# Recognition of a DUF2493 protein by a nanobody

The target is a DUF2493 domain-containing protein from *Haliscomenobacter*. Its site comprises a strand, neighbouring helices and the C-terminal tail.

Target: MKLLITGSRRATAQDYAGLVAAIQKYAPQASEILHGGAMGADQLAEQYARAQGLPVTVIRPDYTQWPAKVAPLKRNHQLVALADGVIALYKGKRKGGTAYTARLAQDAGKLLVELHDSGEYTPGEQLSMPI

Starting nanobody: QVKLEESGGGSVQTGGSLRLTCAASGRTDSLNIIGWFRQAPGKEREFVSGINLRRGRTGYADSVKGRFTISRDNAKNTVDLQMNSLKPEDTAIYYCAALKYYVTNLRSSYFDYWGQGTQVTVSS

The two are predicted to dock like this:
């Protein structure tokens, strides 16, 4: 199973244990880690892959082909297309590029897990789901 | 921190109806999904129905669509499963379960909290 980890650039080392627990509970079959090469959640994904001895695929935005506002979104499409499942780590409201990527996974019928930093649901856009 | 209690199980003849209730207590404000699962003797536990507590969106297994209805009672802080047109194949222990996070592609292993189960028996 190829697992995309996406989330806030504000994620810190304090979020690592929660991310590990979520991977083990919701995606225990994860055999490869994908991430976007950014700070925060992406660095926690890299840390997990190294600790578990898992292969990692990193896709960064291509600013030579796309404008700055578009390149991260195109990169997120590529990551979701490769992934079998997605874990999205939010810090604060459910919005921005992380919410966009989560919507892509949901629309593709793939596993999506949305984690929140306080353990509480933060008000914001609720994406459609099969249930 | 979350406690789930099922009620409303029992015996009924084919074609009959039962209403199951899941009462949730404790830190229920942290929950995103409540679902119903069932397990017949010698079979694996299977998804029956679920409700997204934030948006009210509902889902059903194909085997129960059109016969079962899941709903939330905000006044009683309960989630109900109305089961109509019951068949012998619906005989099982029914479990209420709750999920802290929003998760797609629901599996029983994803749920954080479980009730004790209530028996539903449908006779010919």

All structures and binding outcomes here are computed predictions, not measurements. Numbering is sequential along each chain, and residues belong to the binder unless marked as the target's.

Initially, CDR3 residues Tyr102 and Asn105 flank a short run along the target strand, while Tyr101, Val103 and Tyr110 gather around target Tyr26. Each trial modifies the reference, meaning the best design so far.

## CDR3 and the CDR2 margin

Variant Val103→Ile is predicted to lower affinity. Both side chains rest against target Tyr26 and Val113, so the extra carbon finds no new partner and may crowd a snug space.

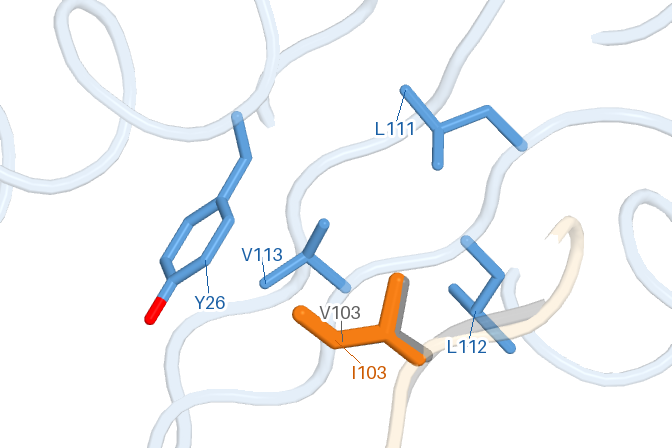
Val103→Ile near target Tyr26 and Val113, with the old side chain gray, the new orange and target residues blue. These views use one predicted model apiece and draw its polar contacts as dashes; the text counts only contacts that most of the models share.

For Arg54→Lys/Asn105→Pro, the prediction is a neutral change, and the reference stands. Lys54 adds contact with target Pro123, while proline loses the hydrogen bond to the backbone of target Gly109. Gains and losses may cancel.

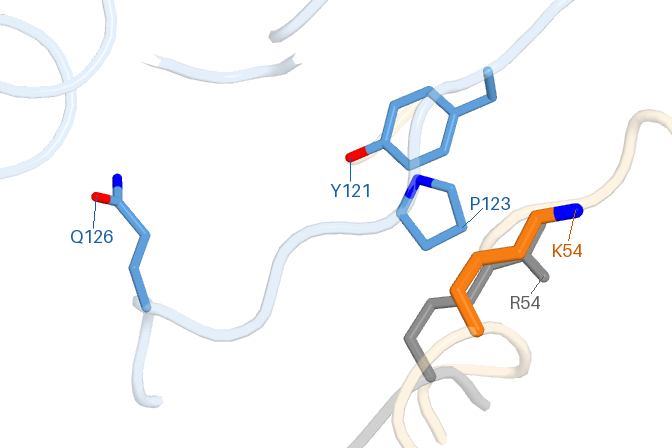
Arg54→Lys near target Tyr121 and Pro123.

The Tyr110→Leu variant performs far worse than the reference in the model. Tyrosine lies against target Tyr26 and Leu111 and hydrogen-bonds to the former's backbone. Losing the ring may matter, but the variant cannot be placed reliably.

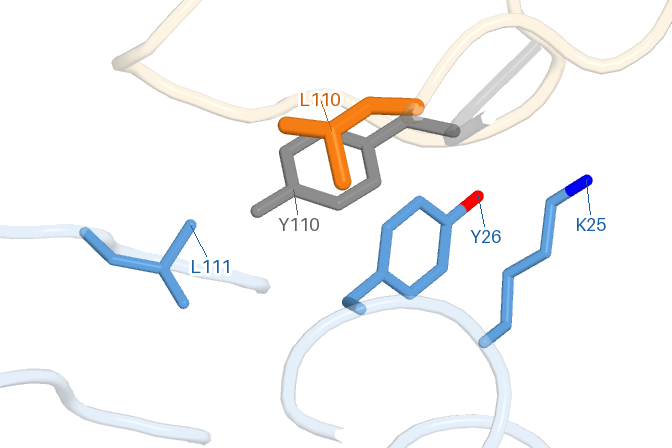
Tyr110→Leu near target Tyr26 and Leu111.

Consider Ser30→Arg/Tyr110→Trp, which greatly hurts predicted binding. Ser30 has no stable contact to lose, so suspicion falls on tryptophan's bulk. With paired swaps and no dependable structure, that remains conjecture.

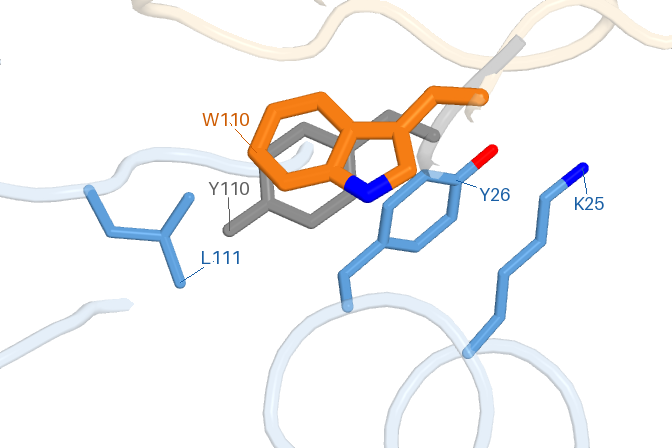
Tyr110→Trp near target Lys25, Tyr26 and Leu111.

Modelled with the target, Thr104→Asn is seemingly a stronger binder and becomes the reference. Asparagine keeps the hydrogen bonds to the backbone of target Lys110 and Leu112, adds one to target Gln106 and touches target Leu111. Its longer, amide-tipped side chain appears suited to bridging strand and helix.

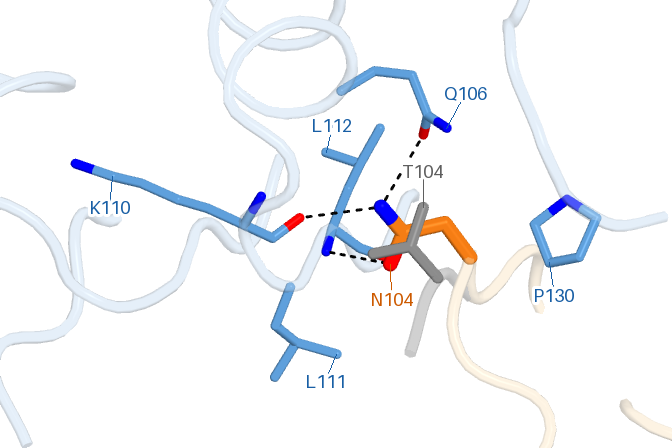
Thr104→Asn near target Gln106, Lys110 and Leu112.

Variant Tyr110→Phe is predicted to preserve affinity and is not adopted. The hydrogen bond to target Tyr26 disappears while ring packing persists, suggesting that the ring matters more than the hydroxyl.

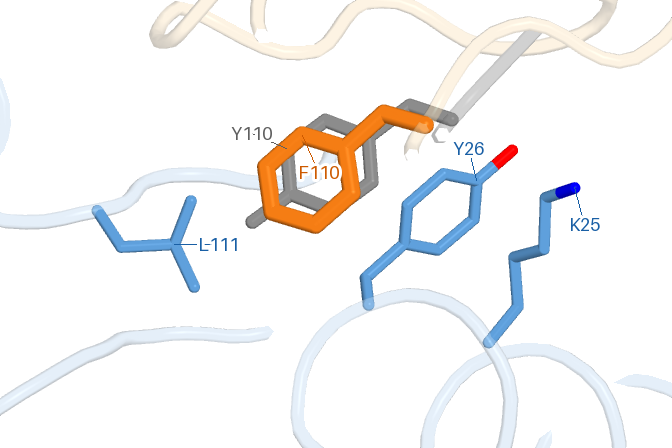
Tyr110→Phe near target Tyr26 and Leu111.

## The tail and the helix flank

For Asn52→Met/Asn105→Arg/Ser109→Gln, the prediction is an improvement, and all three carry forward. Met52 gives a previously unengaged position a hydrophobic contact with target Met129. Arg105 packs against target Leu111, which asparagine only grazes, and hydrogen-bonds to the backbone of target Gly109. Gln109, like serine, just brushes target Lys25. The new contacts plausibly help, though no swap is isolated.

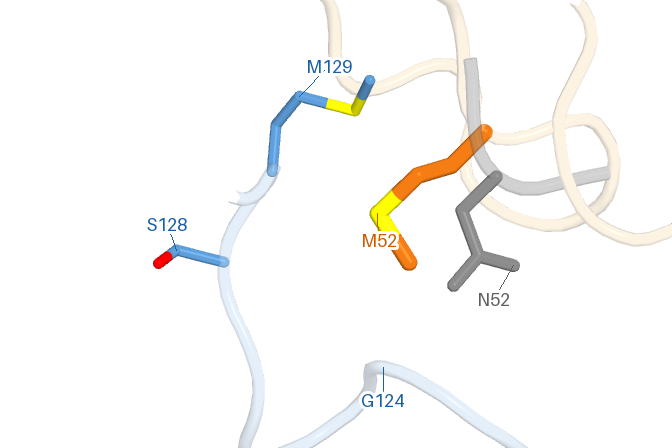
Asn52→Met near target Ser128 and Met129.

The Arg54→Tyr/Arg57→Ala variant is computed to perform on par with the reference, which stays. Tyr54 trades a hydrogen bond to the backbone of target Tyr121 for packing against target His116 and Tyr121. Arg57 only skims the tail here, so shortening it probably sacrifices little.

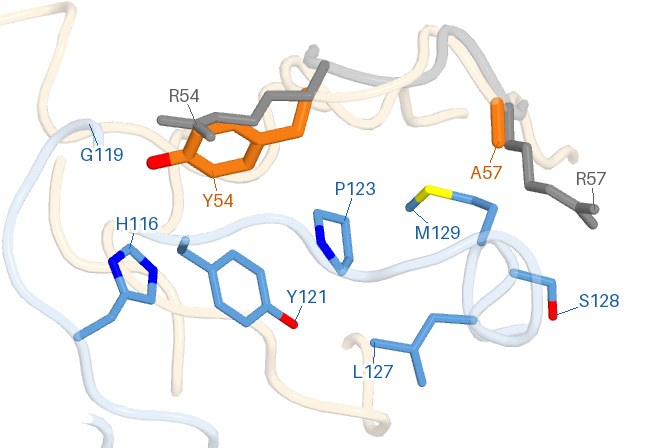
Arg54→Tyr/Arg57→Ala near target His116, Tyr121, Pro123 and Met129.

Consider Leu99→Gln/Tyr110→Phe, which helps predicted binding and becomes the reference. Position 99 loses its faint contact with target Tyr26, while Phe110 packs against target Tyr26 and Leu111. Asp112 exchanges its salt bridge to target Lys25 for a hydrogen bond to target Tyr26. Tyr110→Phe alone is neutral in an earlier background, so Gln99 or the combination may be responsible; the contacts do not settle which.

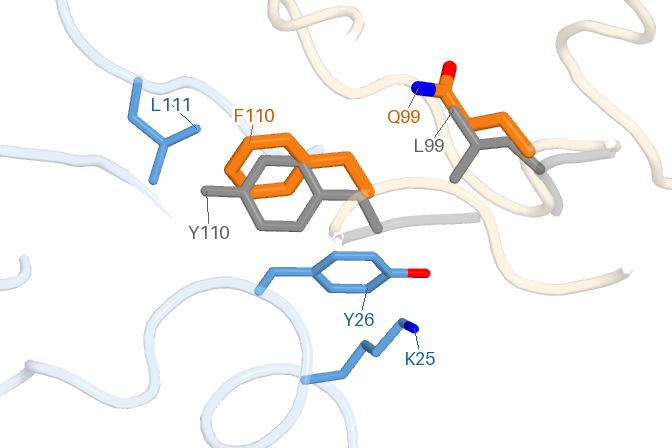
Leu99→Gln/Tyr110→Phe with target Lys25, Tyr26 and Leu111.

Modelled in the complex, Ile33→Phe seems no different as a binder and is set aside. The ring turns a glancing contact into packing against target Met129 and Pro130. Losses elsewhere, including the bond from Asn104 to target Gln106, may offset this.

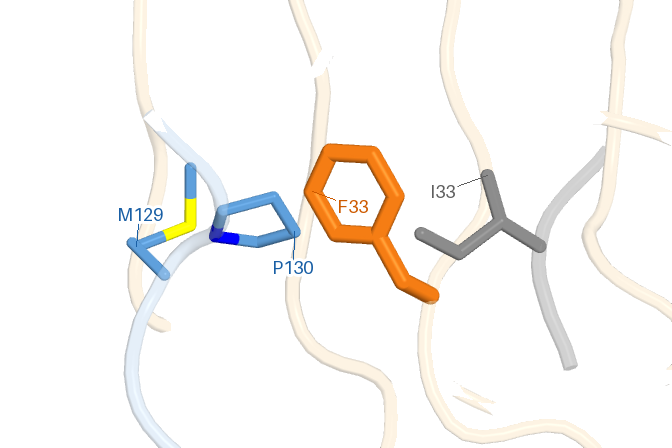
Ile33→Phe near target Met129 and Pro130.

## CDR3 along the strand and helix

Variant Arg105→Phe is predicted to lower affinity. The ring lies against target Gly109, Lys110 and Leu111 but cannot replace arginine's hydrogen bond. This stretch of backbone may prefer a polar partner.

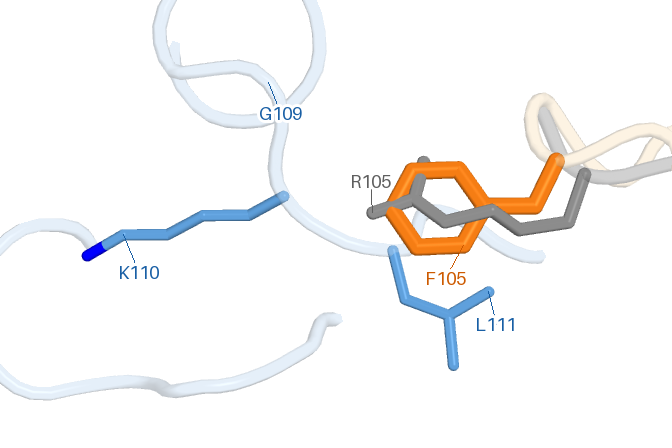
Arg105→Phe near target Gly109, Lys110 and Leu111.

For Phe111→Leu, the prediction is a setback. Both residues bond to target Lys25 through their backbone, so direct contacts offer no explanation. Tyr102 loses contact with target Gln106 and Leu112, hinting that Phe111 supports the loop's shape.

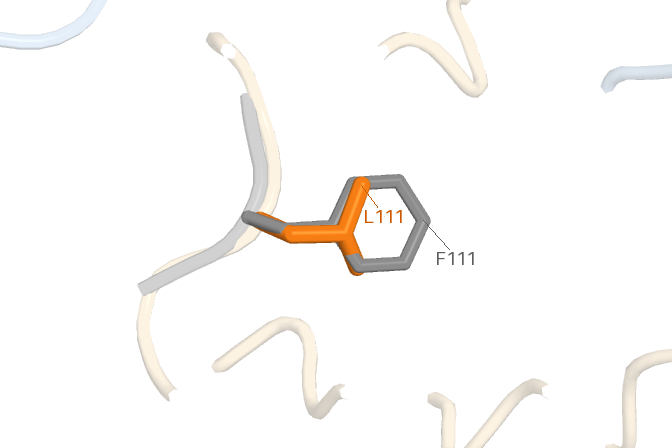
Phe111→Leu, with no target residue close enough to be drawn.

The Val103→Tyr variant performs far worse than the reference in the model. No trustworthy arrangement emerges, but as with isoleucine, the space beside target Tyr26 and Val113 may be too small.

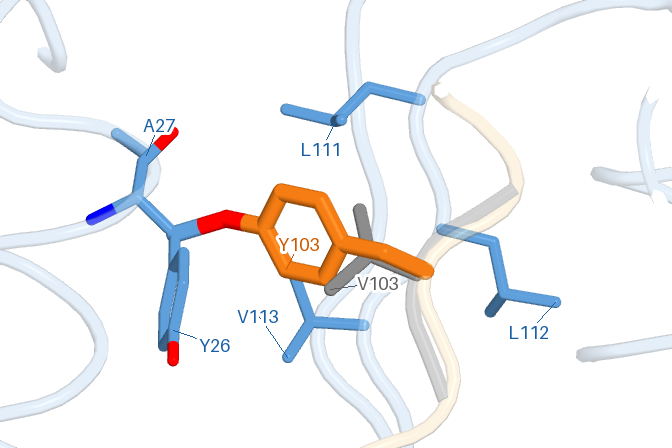
Val103→Tyr near target Tyr26 and Val113.

## CDR1 and CDR2 against the tail

Consider Ile33→Trp/Gly50→Val/Arg55→His, which leaves predicted binding about the same and is not retained. Trp33 and Val50 turn faint contacts with target Met129 into packing. His55 gives up a salt bridge to target Glu125 and a hydrogen bond to the backbone of target Pro123. Hydrophobic gains may balance polar losses.

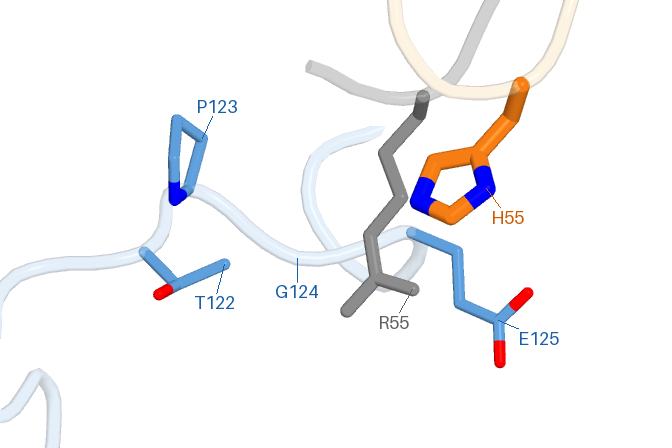
Arg55→His near target Pro123 and Glu125.

## The aromatic residues of CDR3

Modelled with the target, Tyr101→Leu/Leu106→Ile/Phe110→Tyr is seemingly a much weaker binder. Leu101 no longer reaches target His116, Ile106 shifts from target Ile131 toward target Met129, and position 110 loses target Leu111. Since earlier references tolerate Tyr110, the other swaps are likelier causes, though neither is tested alone.

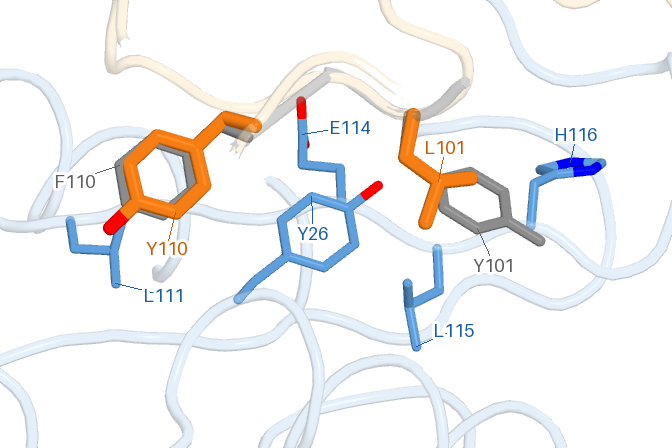
Tyr101→Leu/Phe110→Tyr near target Tyr26, Leu111, Leu115 and His116.

Variant Tyr102→Asn/Asp112→Met is predicted to lower affinity sharply. Asn102 keeps the backbone pairing with target Glu114 and adds a hydrogen bond to it, but loses target Gln106, Leu112 and Leu127. Met112 forfeits the hydrogen bond to target Tyr26. Either swap could contribute.

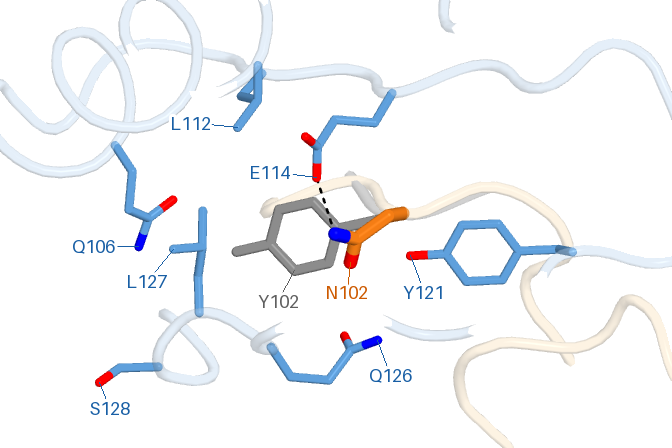
Tyr102→Asn near target Gln106, Leu112, Glu114 and Leu127.

For Asn32→Val/Arg54→Lys/Tyr102→Arg, the prediction is a large setback. Arg102 gains a salt bridge to target Asp117, but loses target Gln106, Leu112 and Leu127 and approaches target Arg94, which probably repels it. Lys54 drops the hydrogen bond to target Tyr121, and Val32 loses a slight touch on target Pro123. Position 102 is a plausible cause, but the effects cannot be separated.

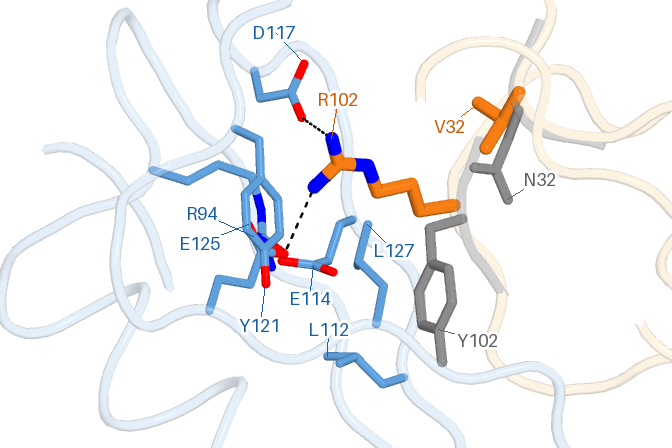
Asn32→Val/Tyr102→Arg with target Arg94, Glu114 and Asp117.

The Tyr101→Ser/Phe110→Thr variant is computed to perform far worse than the reference. Serine only brushes target Tyr26 and Leu115 and loses target His116, while threonine loses target Leu111. Small polar side chains presumably cannot cover the surface that the two rings bury.

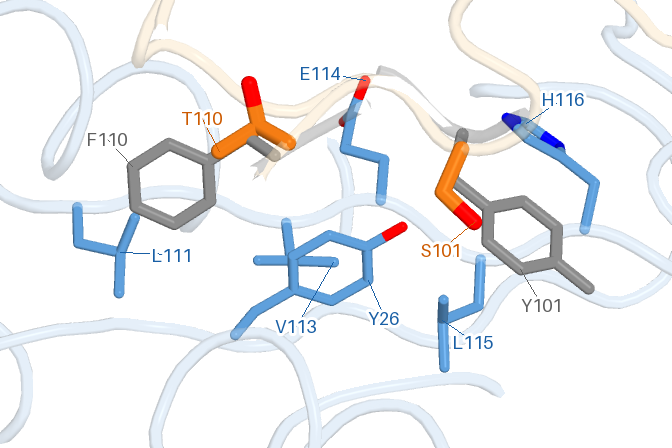
Tyr101→Ser/Phe110→Thr near target Tyr26, Leu111 and Leu115.

## The whole interface

The best design carries Asn52→Met/Leu99→Gln/Thr104→Asn/Asn105→Arg/Ser109→Gln/Tyr110→Phe and is predicted to bind far better than the start.

Final nanobody: QVKLEESGGGSVQTGGSLRLTCAASGRTDSLNIIGWFRQAPGKEREFVSGIMLRRGRTGYADSVKGRFTISRDNAKNTVDLQMNSLKPEDTAIYYCAAQKYYVNRLRSQFFDYWGQGTQVTVSS

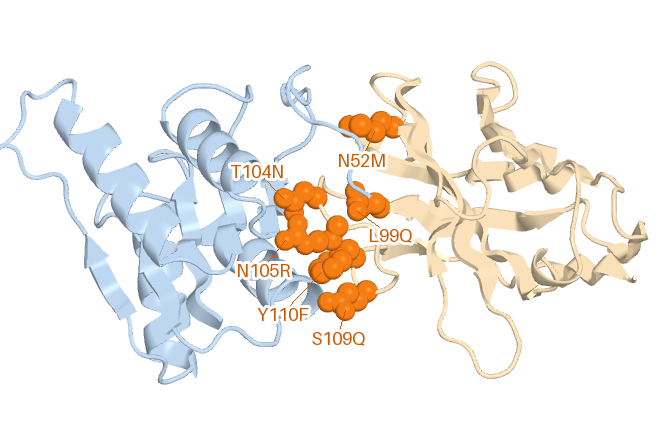
The final complex, with the target pale blue, the binder pale orange and side chains that differ from the start as orange spheres.

The predictions favor a CDR3 that pairs its backbone with the target strand at positions 102 and 104 and surrounds target Tyr26 with Tyr101, a compact Val103 and phenylalanine or tyrosine at 110. Tyr102 and Asn104 combine packing with hydrogen bonds to target Gln106. Position 105 appears to suit a hydrogen-bond donor such as arginine, and position 111 prefers phenylalanine to leucine.

The tail is more permissive. Met52 meets target Met129 there, but variants with further packing from CDR1 or CDR2 bring no net predicted gain. The predictions argue against enlarging Val103 or placing leucine at 110 and, with less certainty because the swaps come in groups, against tryptophan at 110, removing the rings at 101 and 102, or bringing positive charge near target Arg94.